The starting design is a 78-residue minibinder whose three helices rest against an antitoxin-family protein, HicB, from an Actinomycetes toxin-antitoxin system.

Target sequence: MSKTYTVSITRDGKWWMIAVPELDALTQARRIDDVATAAKELIALETGVSLADVEIEQHIELEPGGEDLAARVADIKAQRARLSEEEARVKASTEAFAKQLAGAHVPVRDIGSLLGVTFQRASQLVNN

Starting binder: GRHLSDKEFEELKNQIMSLYAQLIDAHNKGASEAEIEKIRKKIAELKQKVFAGFDSEKERARARFLLSQEGKKLLRAQ

This is the structural model for those sequences.
Amino acid sequence: MSKTYTVSITRDGKWWMIAVPELDALTQARRIDDVATAAKELIALETGVSLADVEIEQHIELEPGGEDLAARVADIKAQRARLSEEEARVKASTEAFAKQLAGAHVPVRDIGSLLGVTFQRASQLVNN
Amino acid sequence: GRHLSDKEFEELKNQIMSLYAQLIDAHNKGASEAEIEKIRKKIAELKQKVFAGFDSEKERARARFLLSQEGKKLLRAQ
């Protein structure tokens, strides 16, 4: 069973500082997307464990001892997912209504006005 | 306070790099947890000698970074 290492990530100037306190080790990365890889490489070096077997738990703080941002990141991602789902629902309802109006012989120009979209968009919705 | 010369740092760094290489080899050969921990303990002892040679946490953090940066080259060689 592989061990999970706690990784403490903070901001220092242009750098994301990456500390593994259990191993008394530190590295850094310029981009947040590179942090996980850099942390795993550091742990592999310090433990001798194969890179593929390294597990981490990241704690991101803008300053040492500050609030861990993980919960805020998760909340924002959840809000964005909900928004994306709502947008898809509205798109489907808009298309269904456009086709209903077209079936009732409402001109495409008037369908666009009713839906608050351009003539071209209304035509796409009806003909899709 | 106490301070490492560039030569002393380089010597400790080279010893640590040799131990990192031994650690990688031991893991690849399926060495026991006890053998791996022995090597890791030696690395920790040498790292403490390096860190004790600096007066500030900023200097120690830089030393940690330099050791990790050099050590990672060994992973790429694997």

Binder helix 1 sits over the end of a target helix and the following loop, from Leu45 to Ser50. Helix 2 reaches the target's acidic Asp24 and Glu46. Helix 3 lies along the target strand from Asp24 to Gln28 and the neighbouring helical face, formed by Glu41, Leu42 and Leu45.

All structures and binding effects here are model predictions, not experimental findings. Each step mutates the best binder so far, called the reference. Residues belong to the binder unless marked as the target's.

Problem: Does Lys47→Val leave the binder's affinity intact?

Solution: No, predicted affinity drops sharply. On helix 2, Lys47 forms a salt bridge with target Glu46 and hydrogen bonds to the backbone of target Leu23 and Asp24. Valine's short, nonpolar side chain can do neither, which may be why the variant cannot be placed reliably.

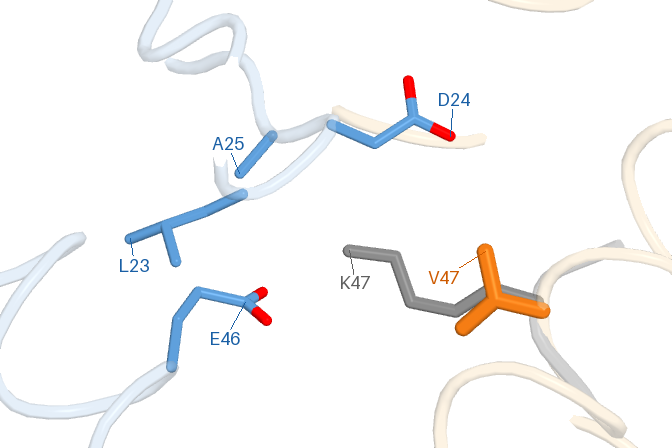
Lys47→Val laid onto the earlier pose near target Leu23, Asp24 and Glu46, with the old side chain gray, the new one orange and target residues blue. Each close-up shows one of several predicted models, with close polar atoms joined by dashes; the text follows the consensus of the predictions, so the two can differ.

Problem: Is His27→Val worth synthesizing for tighter binding?

Solution: Probably not; predicted binding looks unchanged. Valine keeps helix 1 against target Gly48 but gives up histidine's hydrogen bonds to that loop's backbone. A new bond from Arg40 to the backbone of target Thr47 may compensate. His27 stays.

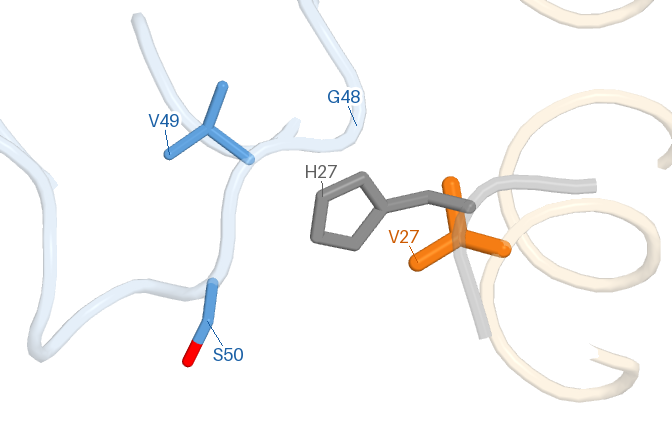
His27→Val beside target Gly48, Val49 and Ser50.

Problem: Compared with the reference, does Gly71→Asp improve binding?

Solution: No, predicted binding declines. Gly71, on helix 3, only grazes target Leu45, and the aspartate variant has no dependable docking position. A charged group is probably hard to accommodate so near a hydrophobic surface.

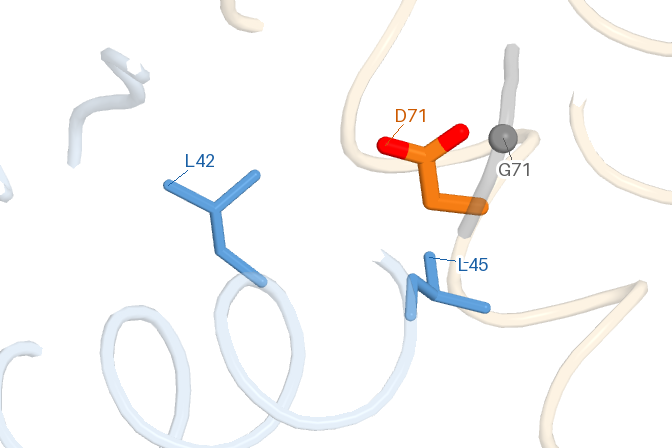
Gly71→Asp near target Leu42 and Leu45.

Problem: Does Phe65→Val lose or gain affinity?

Solution: It gains predicted affinity and becomes the reference. Phenylalanine on helix 3 rests against target Thr27 and Gln28, while valine meets both and target Leu26 as well. The smaller side chain may fit the strand more snugly. Elsewhere, Arg40 gains a hydrogen bond to the backbone of target Glu46, and Lys47 loses its bond to target Asp24.

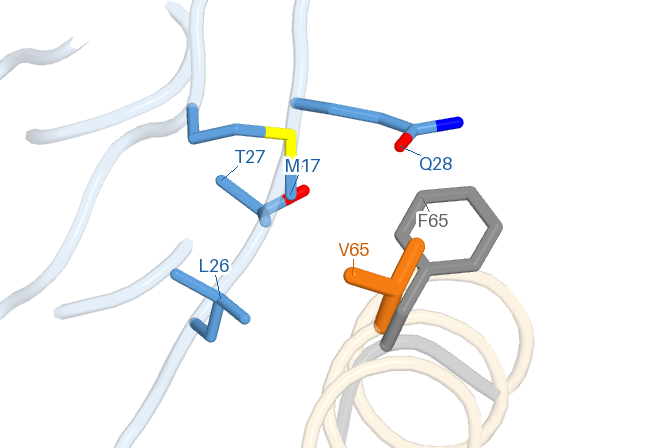
Phe65→Val beside target Leu26, Thr27 and Gln28.

Problem: Does Arg64→Asn make the binder stick better?

Solution: Yes, modelled binding improves, and the mutation is kept. Arginine on helix 3 forms a salt bridge with target Asp24. Asparagine instead hydrogen bonds to the backbone of target Asp24 and Leu26 and nestles against Ala25 between them, while Lys47 recovers its lost bond. An amide can both donate and accept hydrogen bonds, which plausibly suits an exposed strand edge.

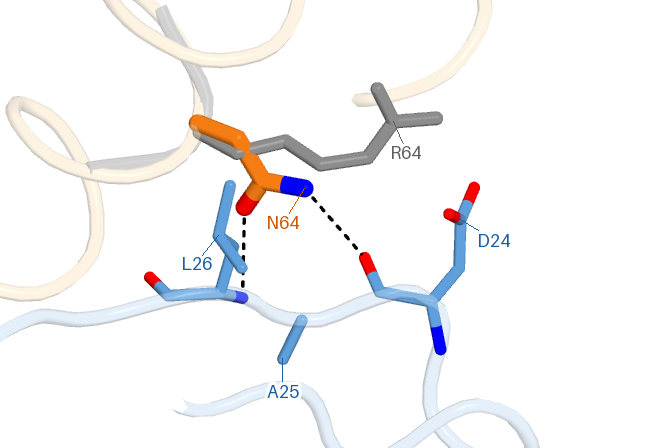
Arg64→Asn beside target Asp24, Ala25 and Leu26.

Problem: Does Asn64→Tyr leave affinity intact?

Solution: Yes, predicted affinity is about the same. Tyrosine gives up the backbone bonds but hydrogen bonds to target Asp24 and lies against target Leu26, while Gln48 loses its own bond to that aspartate. The exchange appears roughly even, and Asn64 stays.

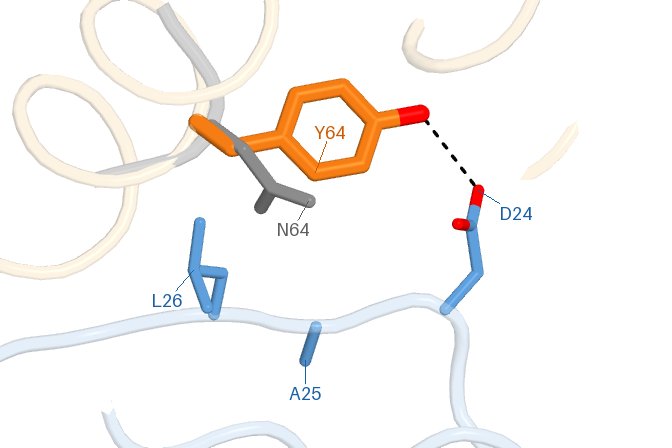
Asn64→Tyr beside target Asp24, Ala25 and Leu26.

Problem: If the goal is tighter binding, is Lys47→Phe worth making?

Solution: No, it is predicted to bind far worse, with no trustworthy placement. An aromatic ring cannot replace lysine's salt bridge to target Glu46 or its backbone bonding. Since small and large hydrophobic residues both fail here, the charged amino group is probably what matters.

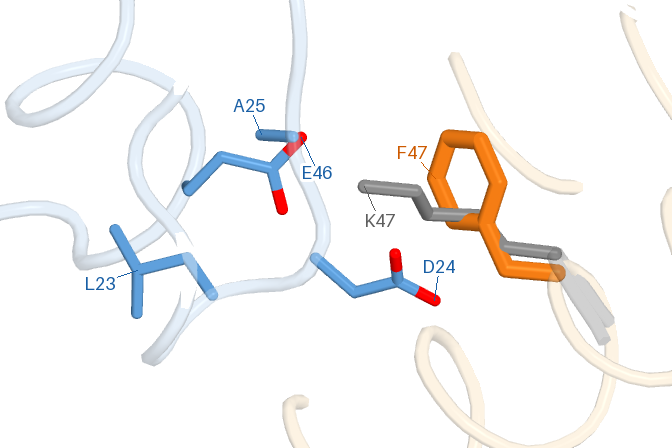
Lys47→Phe laid onto the earlier pose near target Asp24 and Glu46.

Problem: Does the Asn64→Ile version bind better than the reference?

Solution: No, computed binding declines steeply. Isoleucine only brushes target Leu26, and its side chain cannot hydrogen bond to the strand. Lys47 and Gln48 also lose their bonds to target Asp24. New bonds from Gln69 to target Thr27 and Gln28 apparently cannot cover the loss.

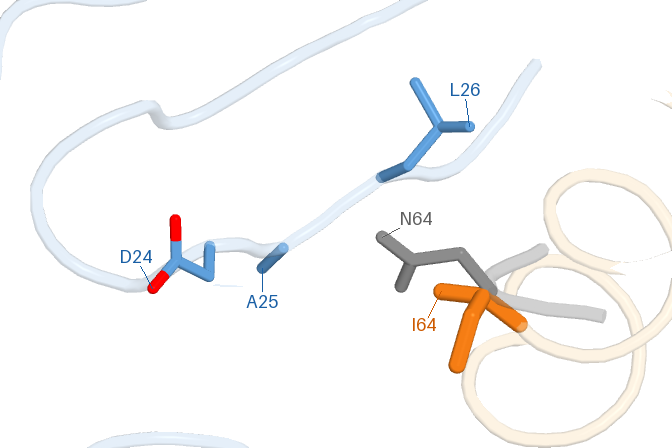
Asn64→Ile beside target Asp24, Ala25 and Leu26.

Problem: Is affinity lost or gained with Ser68→Leu?

Solution: A great deal of predicted affinity is lost. Serine on helix 3 hydrogen bonds to the backbone of target Leu26, whereas leucine leans on target Glu41 and Leu45. The binder shifts, and His27 loses its bonds to the target loop. The original arrangement seems to lack room for a larger residue.

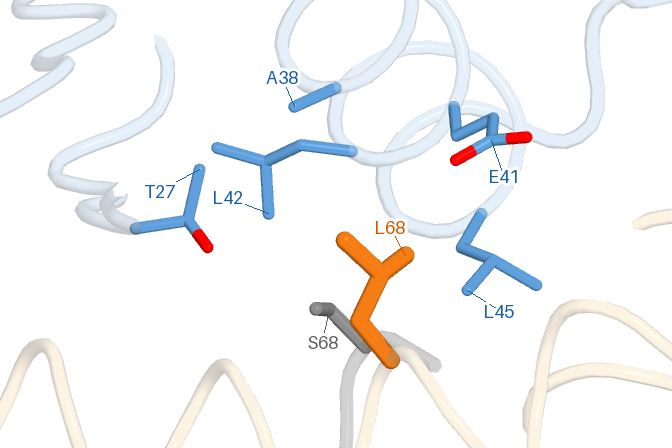
Ser68→Leu near target Glu41 and Leu45, with the old binder laid onto the new pose.

Problem: Do Tyr20→Phe and Arg40→Leu together make the binder stick better?

Solution: No, predicted binding stays roughly where it was, and neither is kept. On helix 1, phenylalanine still covers target Leu45 and Glu46 but lacks tyrosine's hydrogen bond to the glutamate. On helix 2, leucine touches target Thr47 as arginine does. Surface contact may matter more than polar groups at these positions.

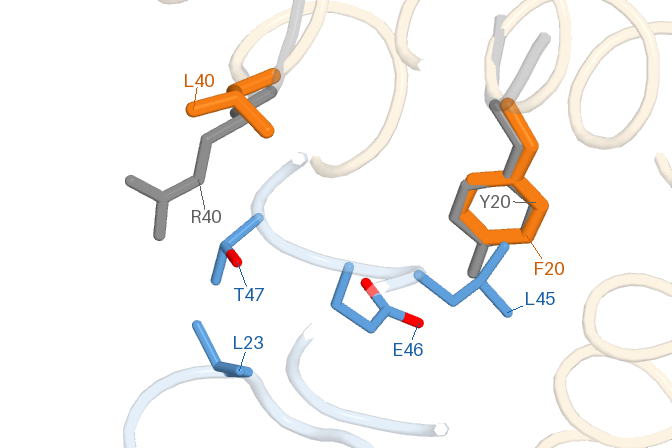
Tyr20→Phe and Arg40→Leu near target Leu45, Glu46 and Thr47.

Problem: Do Gln69→Phe and Leu75→Glu leave affinity intact?

Solution: No, predicted affinity falls a long way, and the binding position becomes uncertain. On helix 3, Gln69 only skims target Thr27 and Gln28, while Leu75 sits against target Glu41 and Leu45. Replacing that leucine with an acid next to another acid is a plausible cause, but this step cannot separate the mutations.

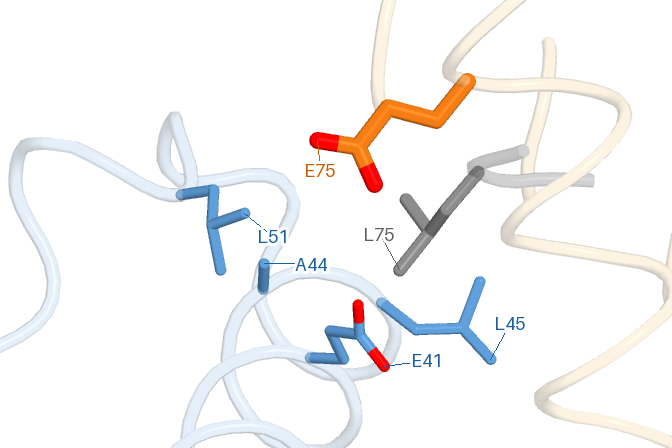
Leu75→Glu near target Glu41, Ala44 and Leu45.

Problem: Is Val65→His with Ser68→Leu worth synthesizing for a tighter hold?

Solution: No, it is expected to bind far worse. Histidine bonds to the backbone of target Gln28 but covers less of the strand than valine. Leucine trades serine's backbone bond for contacts mostly on the target helix. The binder shifts and loses His27's loop bonds, as with Ser68→Leu alone, so that mutation may be explanation enough.

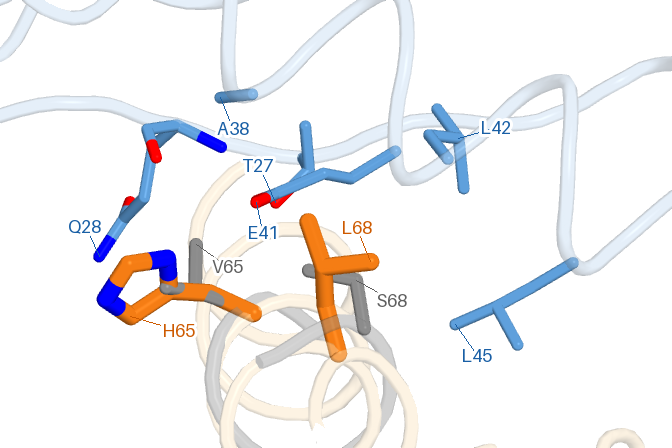
Val65→His and Ser68→Leu near target Gln28, Glu41 and Leu45, with the old binder laid onto the new pose.

Problem: Against the reference, does His27→Asn improve binding?

Solution: No, predicted binding is on a par. Asparagine stays against target Gly48 and replaces histidine's backbone bonds with a hydrogen bond to target Ser50. Together with the valine result, this suggests a tolerant position. His27 remains.

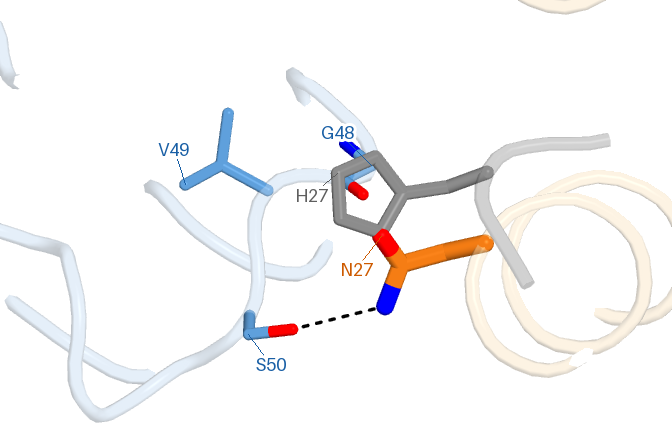
His27→Asn beside target Gly48, Val49 and Ser50.

Problem: Does Phe51→Glu lose or gain affinity?

Solution: It loses predicted affinity. Phe51, on helix 2, makes only glancing contact with target Asp24, and glutamate puts a like charge beside it. Repulsion may unsettle the area, since Gln48 loses its bond to that aspartate and Asn64 its bond to target Leu26.

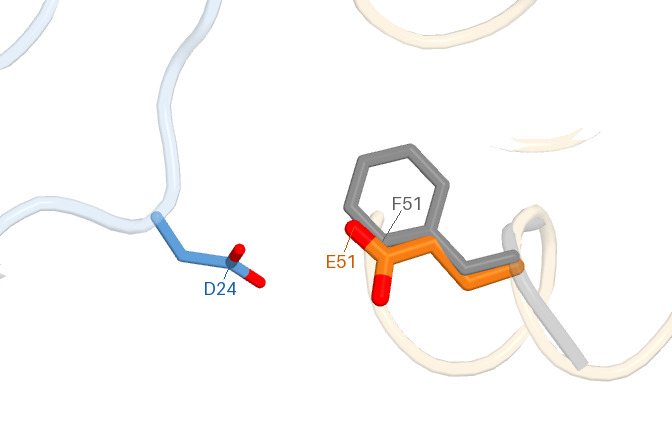
Phe51→Glu near target Asp24.

Problem: Does Ser68→Arg help the binder stick to the target?

Solution: No, modelled binding gets worse. Arginine forms a salt bridge with target Glu41 and lies along that helix, but serine's bond to the strand disappears. The binder shifts, and Tyr20 lets go of target Glu46. An attractive new contact seems not to repay the disturbance elsewhere.

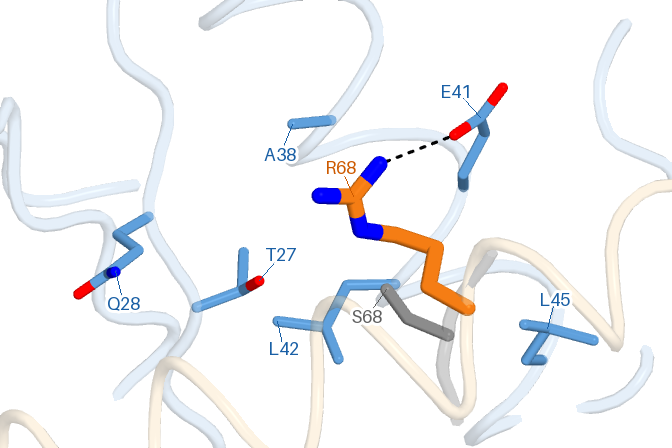
Ser68→Arg near target Glu41, Leu42 and Leu45, with the old binder laid onto the new pose.

Problem: Does Phe51→His preserve affinity?

Solution: No, predicted affinity drops. Both rings make only faint contact with target Asp24, so their own contacts do not explain the result. However, Lys47, Gln48 and Asn64 all lose hydrogen bonds to that aspartate, hinting that phenylalanine helps position its neighbours.

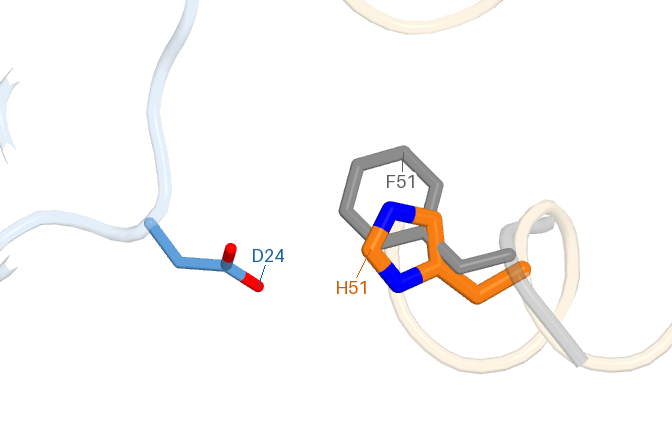
Phe51→His near target Asp24.

Problem: Is Ile36→Val with Asn64→Val worth making for tighter binding?

Solution: No, it is predicted to bind much worse. Position 36, on helix 2, remains at the fringe of target Thr47. Val64 touches target Leu26 but lacks asparagine's backbone bonds, and Lys47 and Gln48 lose their bonds to target Asp24. The resemblance to Asn64→Ile points toward position 64, although neither valine is tested alone.

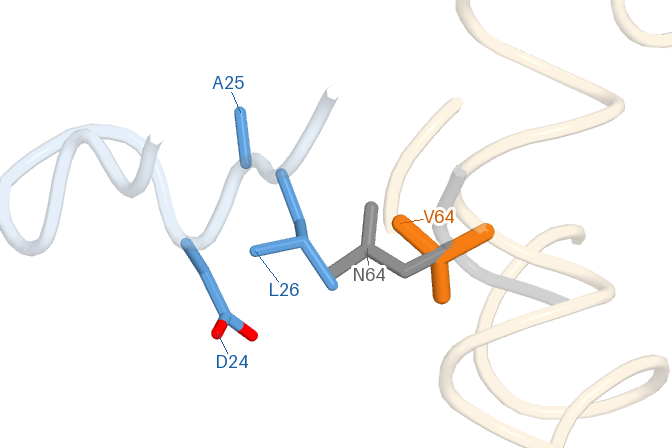
Asn64→Val beside target Asp24, Ala25 and Leu26.

Problem: Compared with the reference, do His27→Met and Phe51→Ile improve binding?

Solution: No, computed binding declines. Methionine lies against target Gly48 and Ser50 without histidine's hydrogen bonds. Ile51 has no consistent target contact, and Lys47 loses its bond to target Asp24. Earlier steps make position 51 the likelier cause, but either mutation could contribute.

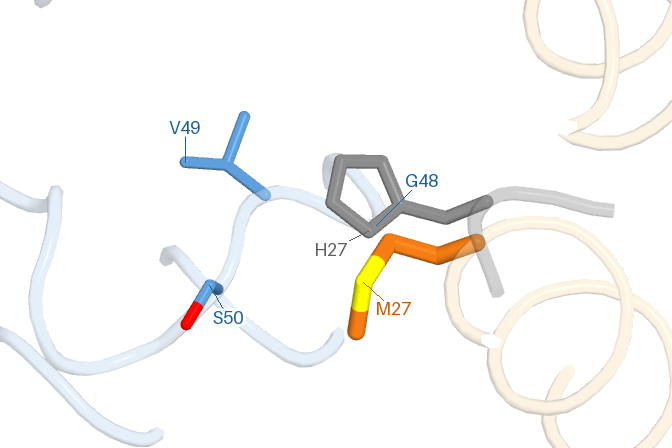
His27→Met beside target Gly48, Val49 and Ser50.

Problem: Does the variant with Ile36→Lys and Lys72→Leu lose or gain affinity?

Solution: It gains predicted affinity, and both mutations are kept. Where isoleucine only grazes target Thr47, the longer Lys36 hydrogen bonds to the backbone of target Gly48. His27 and Arg40 add bonds nearby. On helix 3, Leu72 gives up lysine's bonds to target Thr27 and Ala38 and settles against target Glu41 and Leu45. Better loop bonding, a better hydrophobic match, or both could explain the gain.

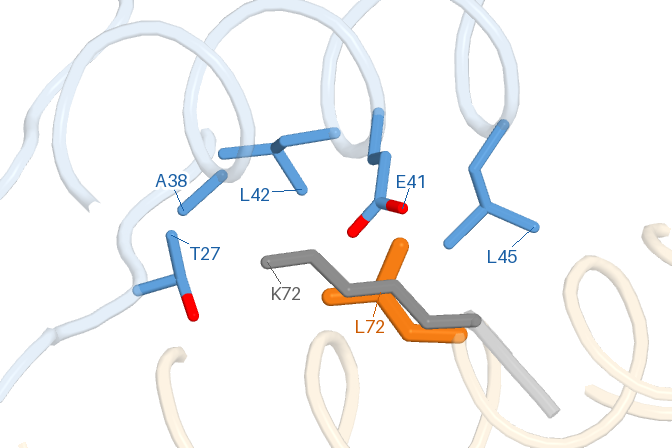
Lys72→Leu near target Glu41, Leu42 and Leu45.

The best design carries Ile36→Lys, Arg64→Asn, Phe65→Val and Lys72→Leu. It is predicted to bind far better than the start, with a confidently modelled interface.

Final binder: GRHLSDKEFEELKNQIMSLYAQLIDAHNKGASEAEKEKIRKKIAELKQKVFAGFDSEKERARANVLLSQEGLKLLRAQ

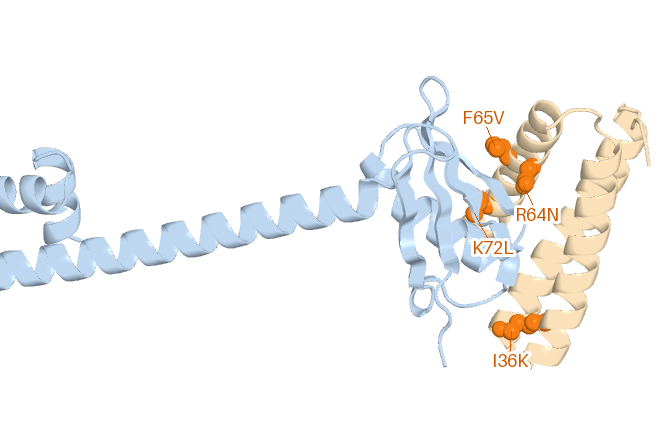
The final complex, with the target pale blue, the binder pale orange and side chains that differ from the start as orange spheres.

The predictions favor a binder that hydrogen bonds to the target's strand backbone from Asp24 to Leu26. That means a small serine at 68 and an uncharged hydrogen-bonding residue at 64, where asparagine and tyrosine fare alike, with compact valine preferred to phenylalanine at 65. Lysine at 47 links the strand to target Glu46, and phenylalanine at 51 appears to support this network.

Over the target helix, the predictions favor hydrophobic cover for its Leu45, supplied in the best design by an aromatic ring at 20 and leucines at 72 and 75. The target loop is more forgiving, accepting histidine, asparagine or valine at binder position 27. Lys36 adds a bond there, though its benefit is seen only together with Leu72.

The predictions disfavor hydrophobic replacements for Lys47, branched nonpolar residues at 64, bulk at 68, and acidic side chains facing target Asp24 or Leu45.